# Substitutions in a nanobody against an [Fe-S]-binding protein

The target is an [Fe-S]-binding protein from Verrucomicrobiota.

Target sequence: MTTPTTHSGSTGPKVGSEKLVKLSEAAASHLMGLLQKKEYPMGALKVSVVGGGCSGLQYQMELVPGAGPKDIVVESRGVRISVDPKSAVFISGSEVDFSTDLLKGGFRVTNPNARATCSCGDSFST

Starting nanobody, numbered sequentially along the chain: QVQLQESGGGLVQAGGSLRLSCAASGRILYVYATGWFRQAPGTEREFVAAIEWDEVETYYADSVKGRFTISIDKAKNTVYLQMNSLKPEDTAVYYCAAVVEDEDNDADVYWGQGTQVTVSS

Folding the sequences together gives this model.
Amino acid sequence: MTTPTTHSGSTGPKVGSEKLVKLSEAAASHLMGLLQKKEYPMGALKVSVVGGGCSGLQYQMELVPGAGPKDIVVESRGVRISVDPKSAVFISGSEVDFSTDLLKGGFRVTNPNARATCSCGDSFST
Amino acid sequence: QVQLQESGGGLVQAGGSLRLSCAASGRILYVYATGWFRQAPGTEREFVAAIEWDEVETYYADSVKGRFTISIDKAKNTVYLQMNSLKPEDTAVYYCAAVVEDEDNDADVYWGQGTQVTVSS
């Protein structure tokens, strides 16, 4: 019989390692500003994979006032990222970046496992 | 330290079936989700199927939907991929991946080394 030490009394989401997903410095800075503007003191960036199959998969990101109860939460550079478990398998090892580039500005996901950038040809939405 | 070991690969004729297994070993507190990916020569690794362990929800790539079934045995910390109606284009190295909370208490991702599946025409 073992007693979990980090989850006593918590009804919140599970804690994940930055190895699952992380933010670049630019993304974290931008998200801090957005979360403050939304007045989300417990807020997070929710990242999920939506659609079916390789050809239809894409990232979906949104600001949420708090992480979902079954999500895995990773704190990266002071900002919380919330990911559902199946999306965590898919996005594992990814970095979320932010760019002010006029042509390709916004949030981007770099996934080292190639499957997130599968040859469906679509840029992931941010 | 958590390790994943795939097994069950091999050579099979088109239309045949194989069942892959992926056993997780080590000091595992909880498995949140597992998935199967594959990579054929000259291609990028692609998603095949995933399963969330808490609610036992499954997800499949369109190319395998209706032919492949992912399942788990929580007591053995094992995920399976039942592959039916195999086609030559299913030929690939199949990898399992898992998001696991081990004795270090943070959830992290682990990958197996892969098992070869070859489907002859």
């Amino acid at each position: 019989m073992t007693t979990p030490t980090t989850h006593s009394g918590s009804t919140g989401p599970k804690v994940g390692s930055e190895k699952l997903v992380k933010l670049s410095e630019a993304a974290a800075s931008h998200l801090m500003g957005l979360l403050q503007k939304k007045e989300y003191p417990m807020g997070a960036l929710k990242v999920s994979v939506v659609g079916g199959g390789c050809s239809g998969l894409q990232y979906q990101m949104e600001l949420v006032p708090g992480a979902g109860p079954k999500d895995i939460v990773v704190e990266s550079r002071g900002v919380r990222i919330s990911v559902d478990p199946k999306s965590a398998v898919f996005i594992s090892g990814s970095e979320v970046d932010f760019s002010t580039d006029l042509l390709k500005g916004g949030f981007r996901v770099t996934n080292p496992n190639a499957r997130a950038t599968c040859s469906c040809g679509d840029s992931f939405s941010t | 330290q958590v390790q994943l070991q795939e097994s069950g690969g091999g050579l099979v004729q088109a239309g045949g079936s194989l069942r892959l297994s992926c056993a997780a070993s080590g000091r595992i507190l909880y498995v949140y989700a597992t998935g199967w990916f594959r990579q054929a020569p000259g291609t990028e690794r692609e998603f095949v199927a995933a399963i969330e362990w808490d609610e036992v929800e499954t997800y499949y790539a369109d190319s395998v939907k209706g032919r492949f079934t992912i399942s788990i045995d929580k007591a053995k910390n094992t995920v399976y991929l039942q592959m039916n109606s195999l086609k030559p284009e299913d030929t690939a190295v199949y990898y399992c991946a898992a998001v696991v909370e081990d004795e270090d208490n943070d959830a992290d991702v682990y990958w197996g080394q892969g098992t070869q599946v070859t489907v002859s025409s």

Every structure and change in binding here comes from computation, not measurement.

## The CDR loops and the target's Lys14 and Pro85 regions

Q: Does V99N/A107V, in CDR3, weaken binding?

A: Yes, it is predicted to. Binder Val99 rests against the target's helical Ala88 and Val89; asparagine trades this nonpolar contact for a hydrogen bond to the target's Pro85 backbone. Binder Val107 reaches target Ile72 but loses alanine's backbone hydrogen bonds to target Val15 and Ser17. Either exchange could be responsible. The starting design remains the current lead.

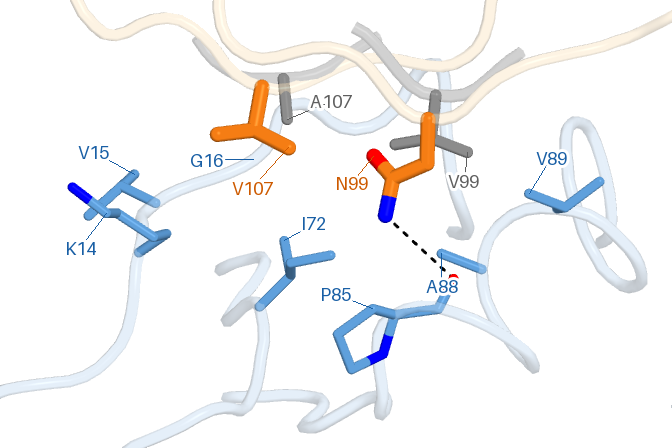
V99N/A107V, with old side chains gray, new ones orange, and target residues including Val15, Ile72 and Pro85 blue. In every panel, a dashed line is a polar contact in that particular model; the text counts only contacts that most of the models share.

Q: Does D106Y leave binding intact?

A: Yes, predicted binding is essentially untouched. In CDR3, Asp106 lies along target Val15, Gly16 and Ser17, whereas tyrosine keeps only Val15. Target Ser17 loses its backbone bond to binder Ala107 but gains a hydrogen bond from binder Asp108, so gains may offset losses. The substitution is not kept.

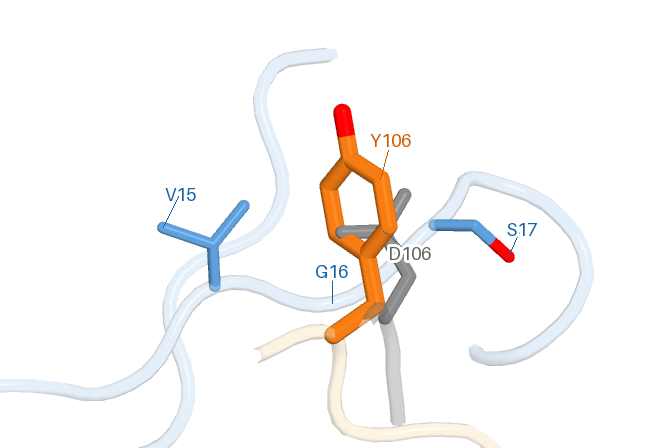
D106Y beside target Val15, Gly16 and Ser17.

Q: Is there any binding benefit from E52R, in CDR2?

A: None; it is a predicted liability. Binder Glu52 sits near the target's negative Asp84, so a positive charge might seem attractive. But glutamate also fits against target Pro85 and Lys86 and hydrogen-bonds to the latter's backbone. Arginine only grazes these residues, suggesting that fit outweighs charge here.

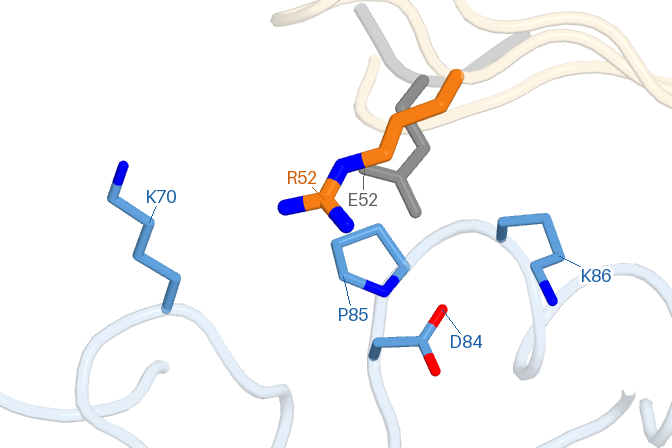
E52R with target Lys70, Asp84, Pro85 and Lys86.

Q: Would swapping the current lead for the V99L/E101L variant improve our hit?

A: No, the model shows a setback. Binder Leu99 keeps target Ala88 and exchanges Val89 for Ile72 and Pro85. Position 101, also in CDR3, makes no lasting contact before or after, while binder Ala107 loses its bond to target Ser17. Neither substitution can be blamed alone.

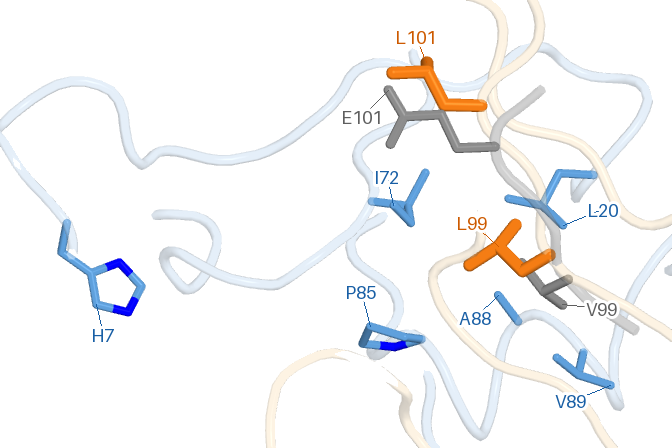
V99L/E101L with target residues including Ile72, Pro85, Ala88 and Val89.

Q: If Y32R were the only difference from the current lead, would binding remain the same?

A: Yes, it is expected to stay about level. In CDR1, Tyr32 leans on target Lys14. Arginine instead touches target Pro85 and hydrogen-bonds to the target's Lys70 backbone, apparently an even trade. The starting design stays.

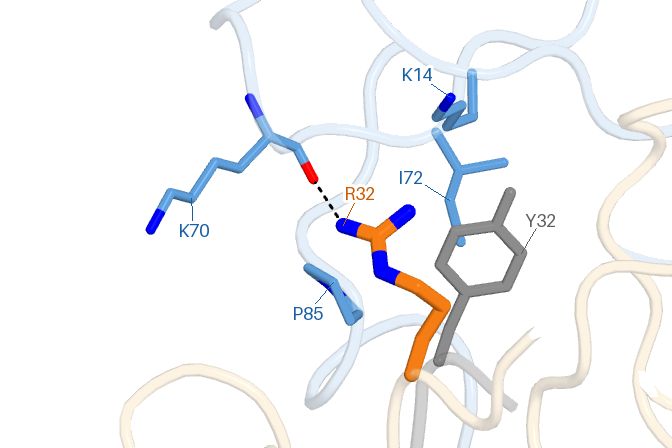
Y32R with target Lys14, Lys70, Ile72 and Pro85.

Q: Does E52Y weaken binding?

A: Yes, in the prediction it does. Tyrosine preserves glutamate's contacts with target Pro85 and Lys86 and adds a hydrogen bond to the target's Ser87 backbone. However, binder Ala33 leaves target Pro85, and CDR3 loses a backbone bond and a salt bridge to target Ser17 and Lys19. Other contacts form too, so the cause is unclear, though both replacements suggest that position 52 tolerates bulk poorly.

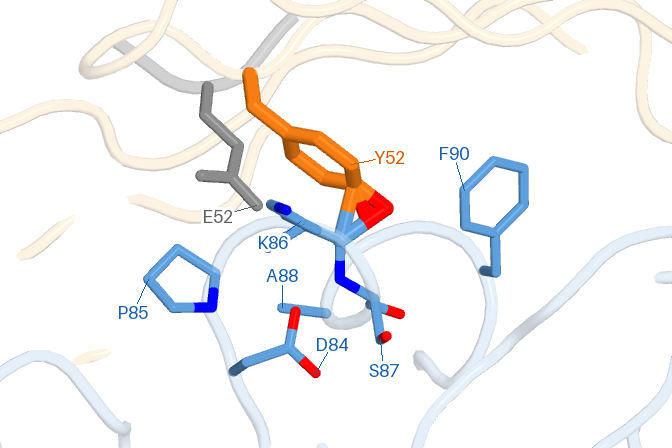
E52Y with target residues including Asp84, Pro85, Lys86 and Ser87.

Q: Does A50I leave binding intact?

A: Yes, and it improves predicted binding. Ala50, in CDR2, has no stable target contact. Isoleucine reaches the target's helical Lys86, Val89 and Phe90, probably filling space against a largely nonpolar surface. This variant becomes the current lead.

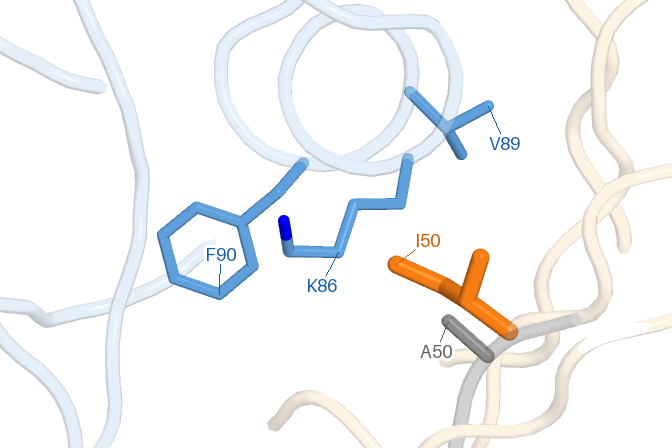
A50I with target Lys86, Val89 and Phe90.

## CDR1 and CDR3 around target Lys14 and Ile72

Q: Does Y32L/D106Y bring any binding benefit?

A: Yes, a predicted benefit. In the current lead, Tyr32 touches target Lys14, Ile72 and Pro85; leucine retains Lys14 and Pro85. Binder position 106 keeps target Val15 but releases Gly16. CDR3 also shifts its hold: Glu101 meets target Lys14, Asn105 pairs backbones with target Val15, and Ala107 lets go of target Ser17. D106Y alone is neutral on the starting design, but Y32L is untested alone, so credit goes to the pair. Both are carried forward.

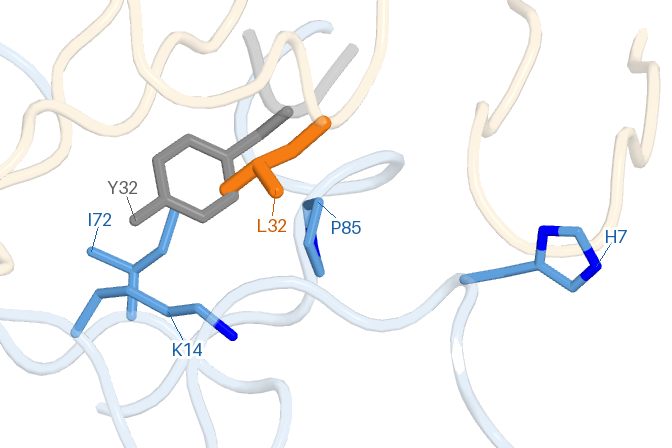
Y32L with target His7, Lys14, Ile72 and Pro85.

Q: Would replacing the current lead with the A107Y variant improve our hit?

A: No, it is a computed setback. Tyrosine retains alanine's contacts with target Lys14 and Ile72 and its backbone bond to Val15, and adds packing against that valine. Elsewhere, binder Asp54 loses its salt bridge to target Lys70, and binder Glu101 leaves target Lys14. The large ring may be nudging the loops out of place.

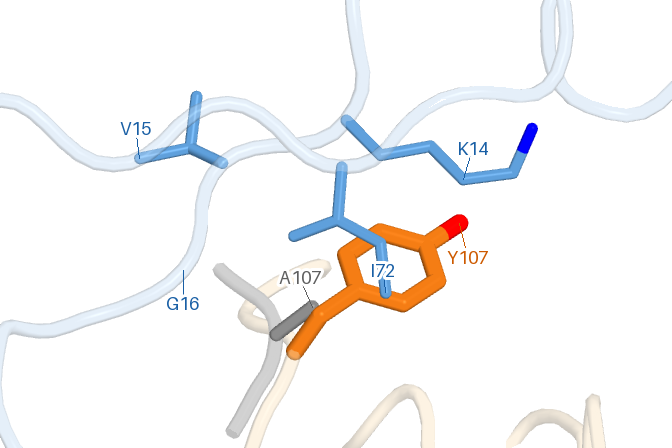
A107Y with target Lys14, Val15, Gly16 and Ile72.

Q: If V99L were the only change to the current lead, would binding stay the same?

A: No, predicted binding increases. Where valine touches target Ala88 and Val89, the longer leucine spans Ile72, Pro85 and Ala88, plausibly a better hydrophobic fit. Binder Arg45 also gains a hydrogen bond to target Asn113. The earlier V99L/E101L setback may therefore reflect E101L or the different background. V99L joins the current lead.

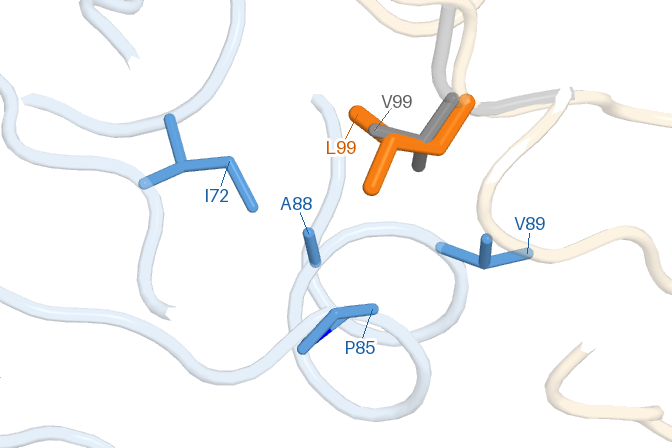
V99L with target Ile72, Pro85, Ala88 and Val89.

## CDR2 and the CDR3 stretch beside target Val15

Q: Does D54L weaken binding?

A: No, modelled binding looks unaffected. Binder Asp54's salt bridge to target Lys70 gives way to leucine lying against the same lysine, whose long carbon chain can accept a nonpolar neighbor. This charge appears dispensable, but the current lead keeps aspartate.

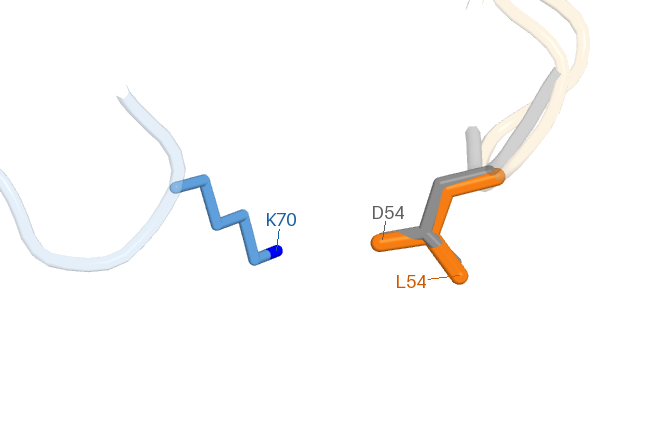
D54L beside target Lys70.

Q: Does I50S/A107L leave binding intact?

A: No, it severely impairs predicted binding. Small, polar serine loses isoleucine's hold on target Lys86, Val89 and Phe90. Binder Leu107 keeps target Lys14 and adds Ile72, but both it and binder Asn105 lose their backbone bonds to target Val15. Disturbing two anchors at once may explain the size of the drop, though their shares cannot be separated.

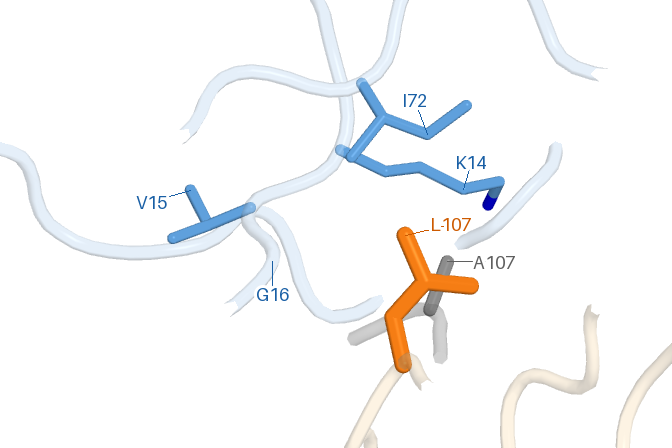
A107L with target Lys14, Val15, Gly16 and Ile72.

Q: Any binding benefit from Y106L?

A: No benefit and no harm are predicted. Tyrosine touches only target Val15, while leucine extends to Gly16 and Ser17. Binder Ala107 regains its backbone bond to target Ser17 as binder Asn105 loses its bonds to target Pro13 and Val15. CDR3 seems to have comparable ways of holding this loop. Tyrosine stays.

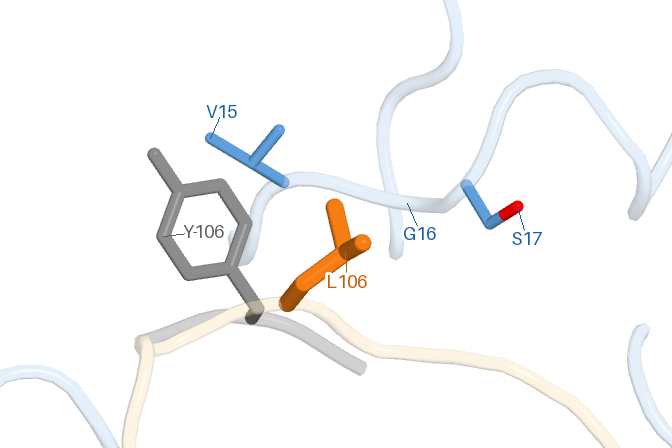
Y106L with target Val15, Gly16 and Ser17.

Q: Would moving to the I50L/N105F variant improve our hit?

A: No, the prediction is a step backward. Binder Leu50 meets the same target residues as isoleucine: Lys86, Val89 and Phe90. Binder Phe105 merely brushes target Val15, losing asparagine's hydrogen bonds to it and to Pro13. Several framework contacts with target Leu57 and Asn113 also disappear. The lost bonds are plausible causes, but leucine's different shape could contribute.

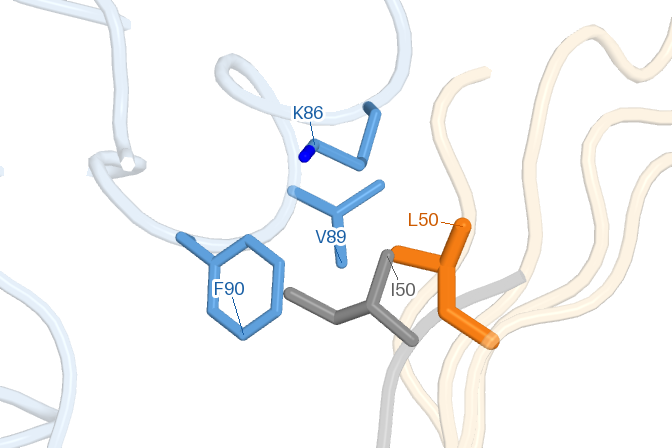
I50L with target Lys86, Val89 and Phe90.

Q: With N105G as the sole difference, would binding remain the same?

A: Yes, computed binding is about the same. Glycine gives up the hydrogen bond to target Pro13 but preserves the backbone pairing with target Val15, which needs no side chain. The asparagine side chain thus seems to add little, and the current lead is unchanged.

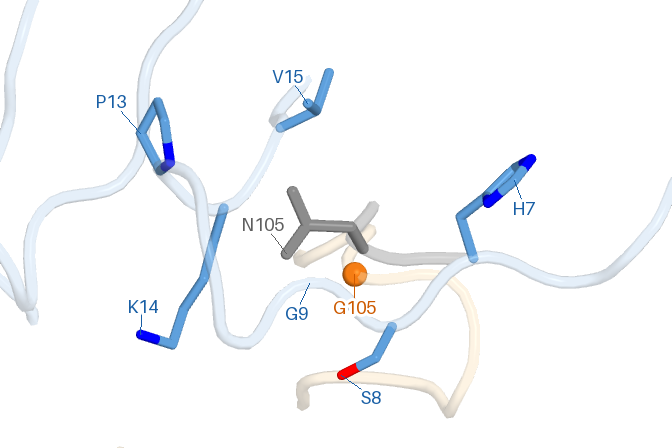
N105G with target residues including Pro13, Lys14 and Val15.

Q: Does Y106I weaken binding?

A: No, predicted binding holds steady. Isoleucine keeps tyrosine's contact with target Val15 and adds Ser17. As with leucine here, binder Asn105 loses its hydrogen bonds while binder Ala107 bonds to target Ser17 and binder Glu101 forms a salt bridge with target Lys14. These changes seem to balance, and the substitution is not adopted.

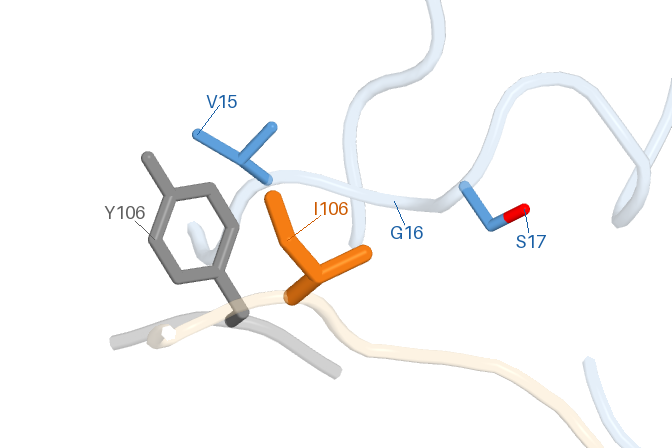
Y106I with target Val15, Gly16 and Ser17.

## The whole interface

The best design carries Y32L/A50I/V99L/D106Y. It is predicted to bind far better than the starting nanobody, with a confidently modelled interface.

Final sequence: QVQLQESGGGLVQAGGSLRLSCAASGRILYVLATGWFRQAPGTEREFVAIIEWDEVETYYADSVKGRFTISIDKAKNTVYLQMNSLKPEDTAVYYCAALVEDEDNYADVYWGQGTQVTVSS

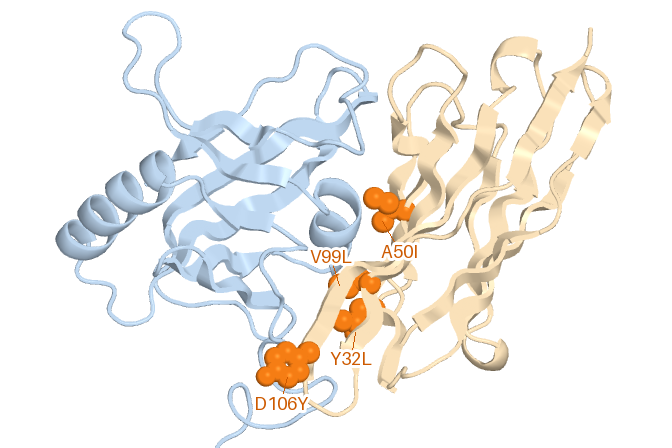
The final complex, with the target pale blue, the binder pale orange and the Y32L/A50I/V99L/D106Y side chains as orange spheres.

The predictions favor medium-sized hydrophobic side chains at two binder positions: isoleucine at 50, against target Lys86, Val89 and Phe90, and leucine at 99, against target Ile72, Pro85 and Ala88. Binder Leu32 and Tyr106 help as a pair. Around these, framework Phe37, Phe47 and Trp111 cover target Val89, Phe90 and Asn113, while binder Asp54 and Glu55 pair with target Lys70, although leucine serves about as well at 54.

Along the target's Val15 loop, the predictions favor backbone hydrogen bonding, with a small alanine at binder position 107. Position 106 accepts varied side chains, and 105 accepts asparagine or glycine.

They disfavor arginine or tyrosine in place of binder Glu52, and tyrosine at 107. Valine or leucine at 107, polar residues at 50 or 99, and phenylalanine at 105 also look risky, as do I50L and E101L, though that evidence comes only from paired substitutions.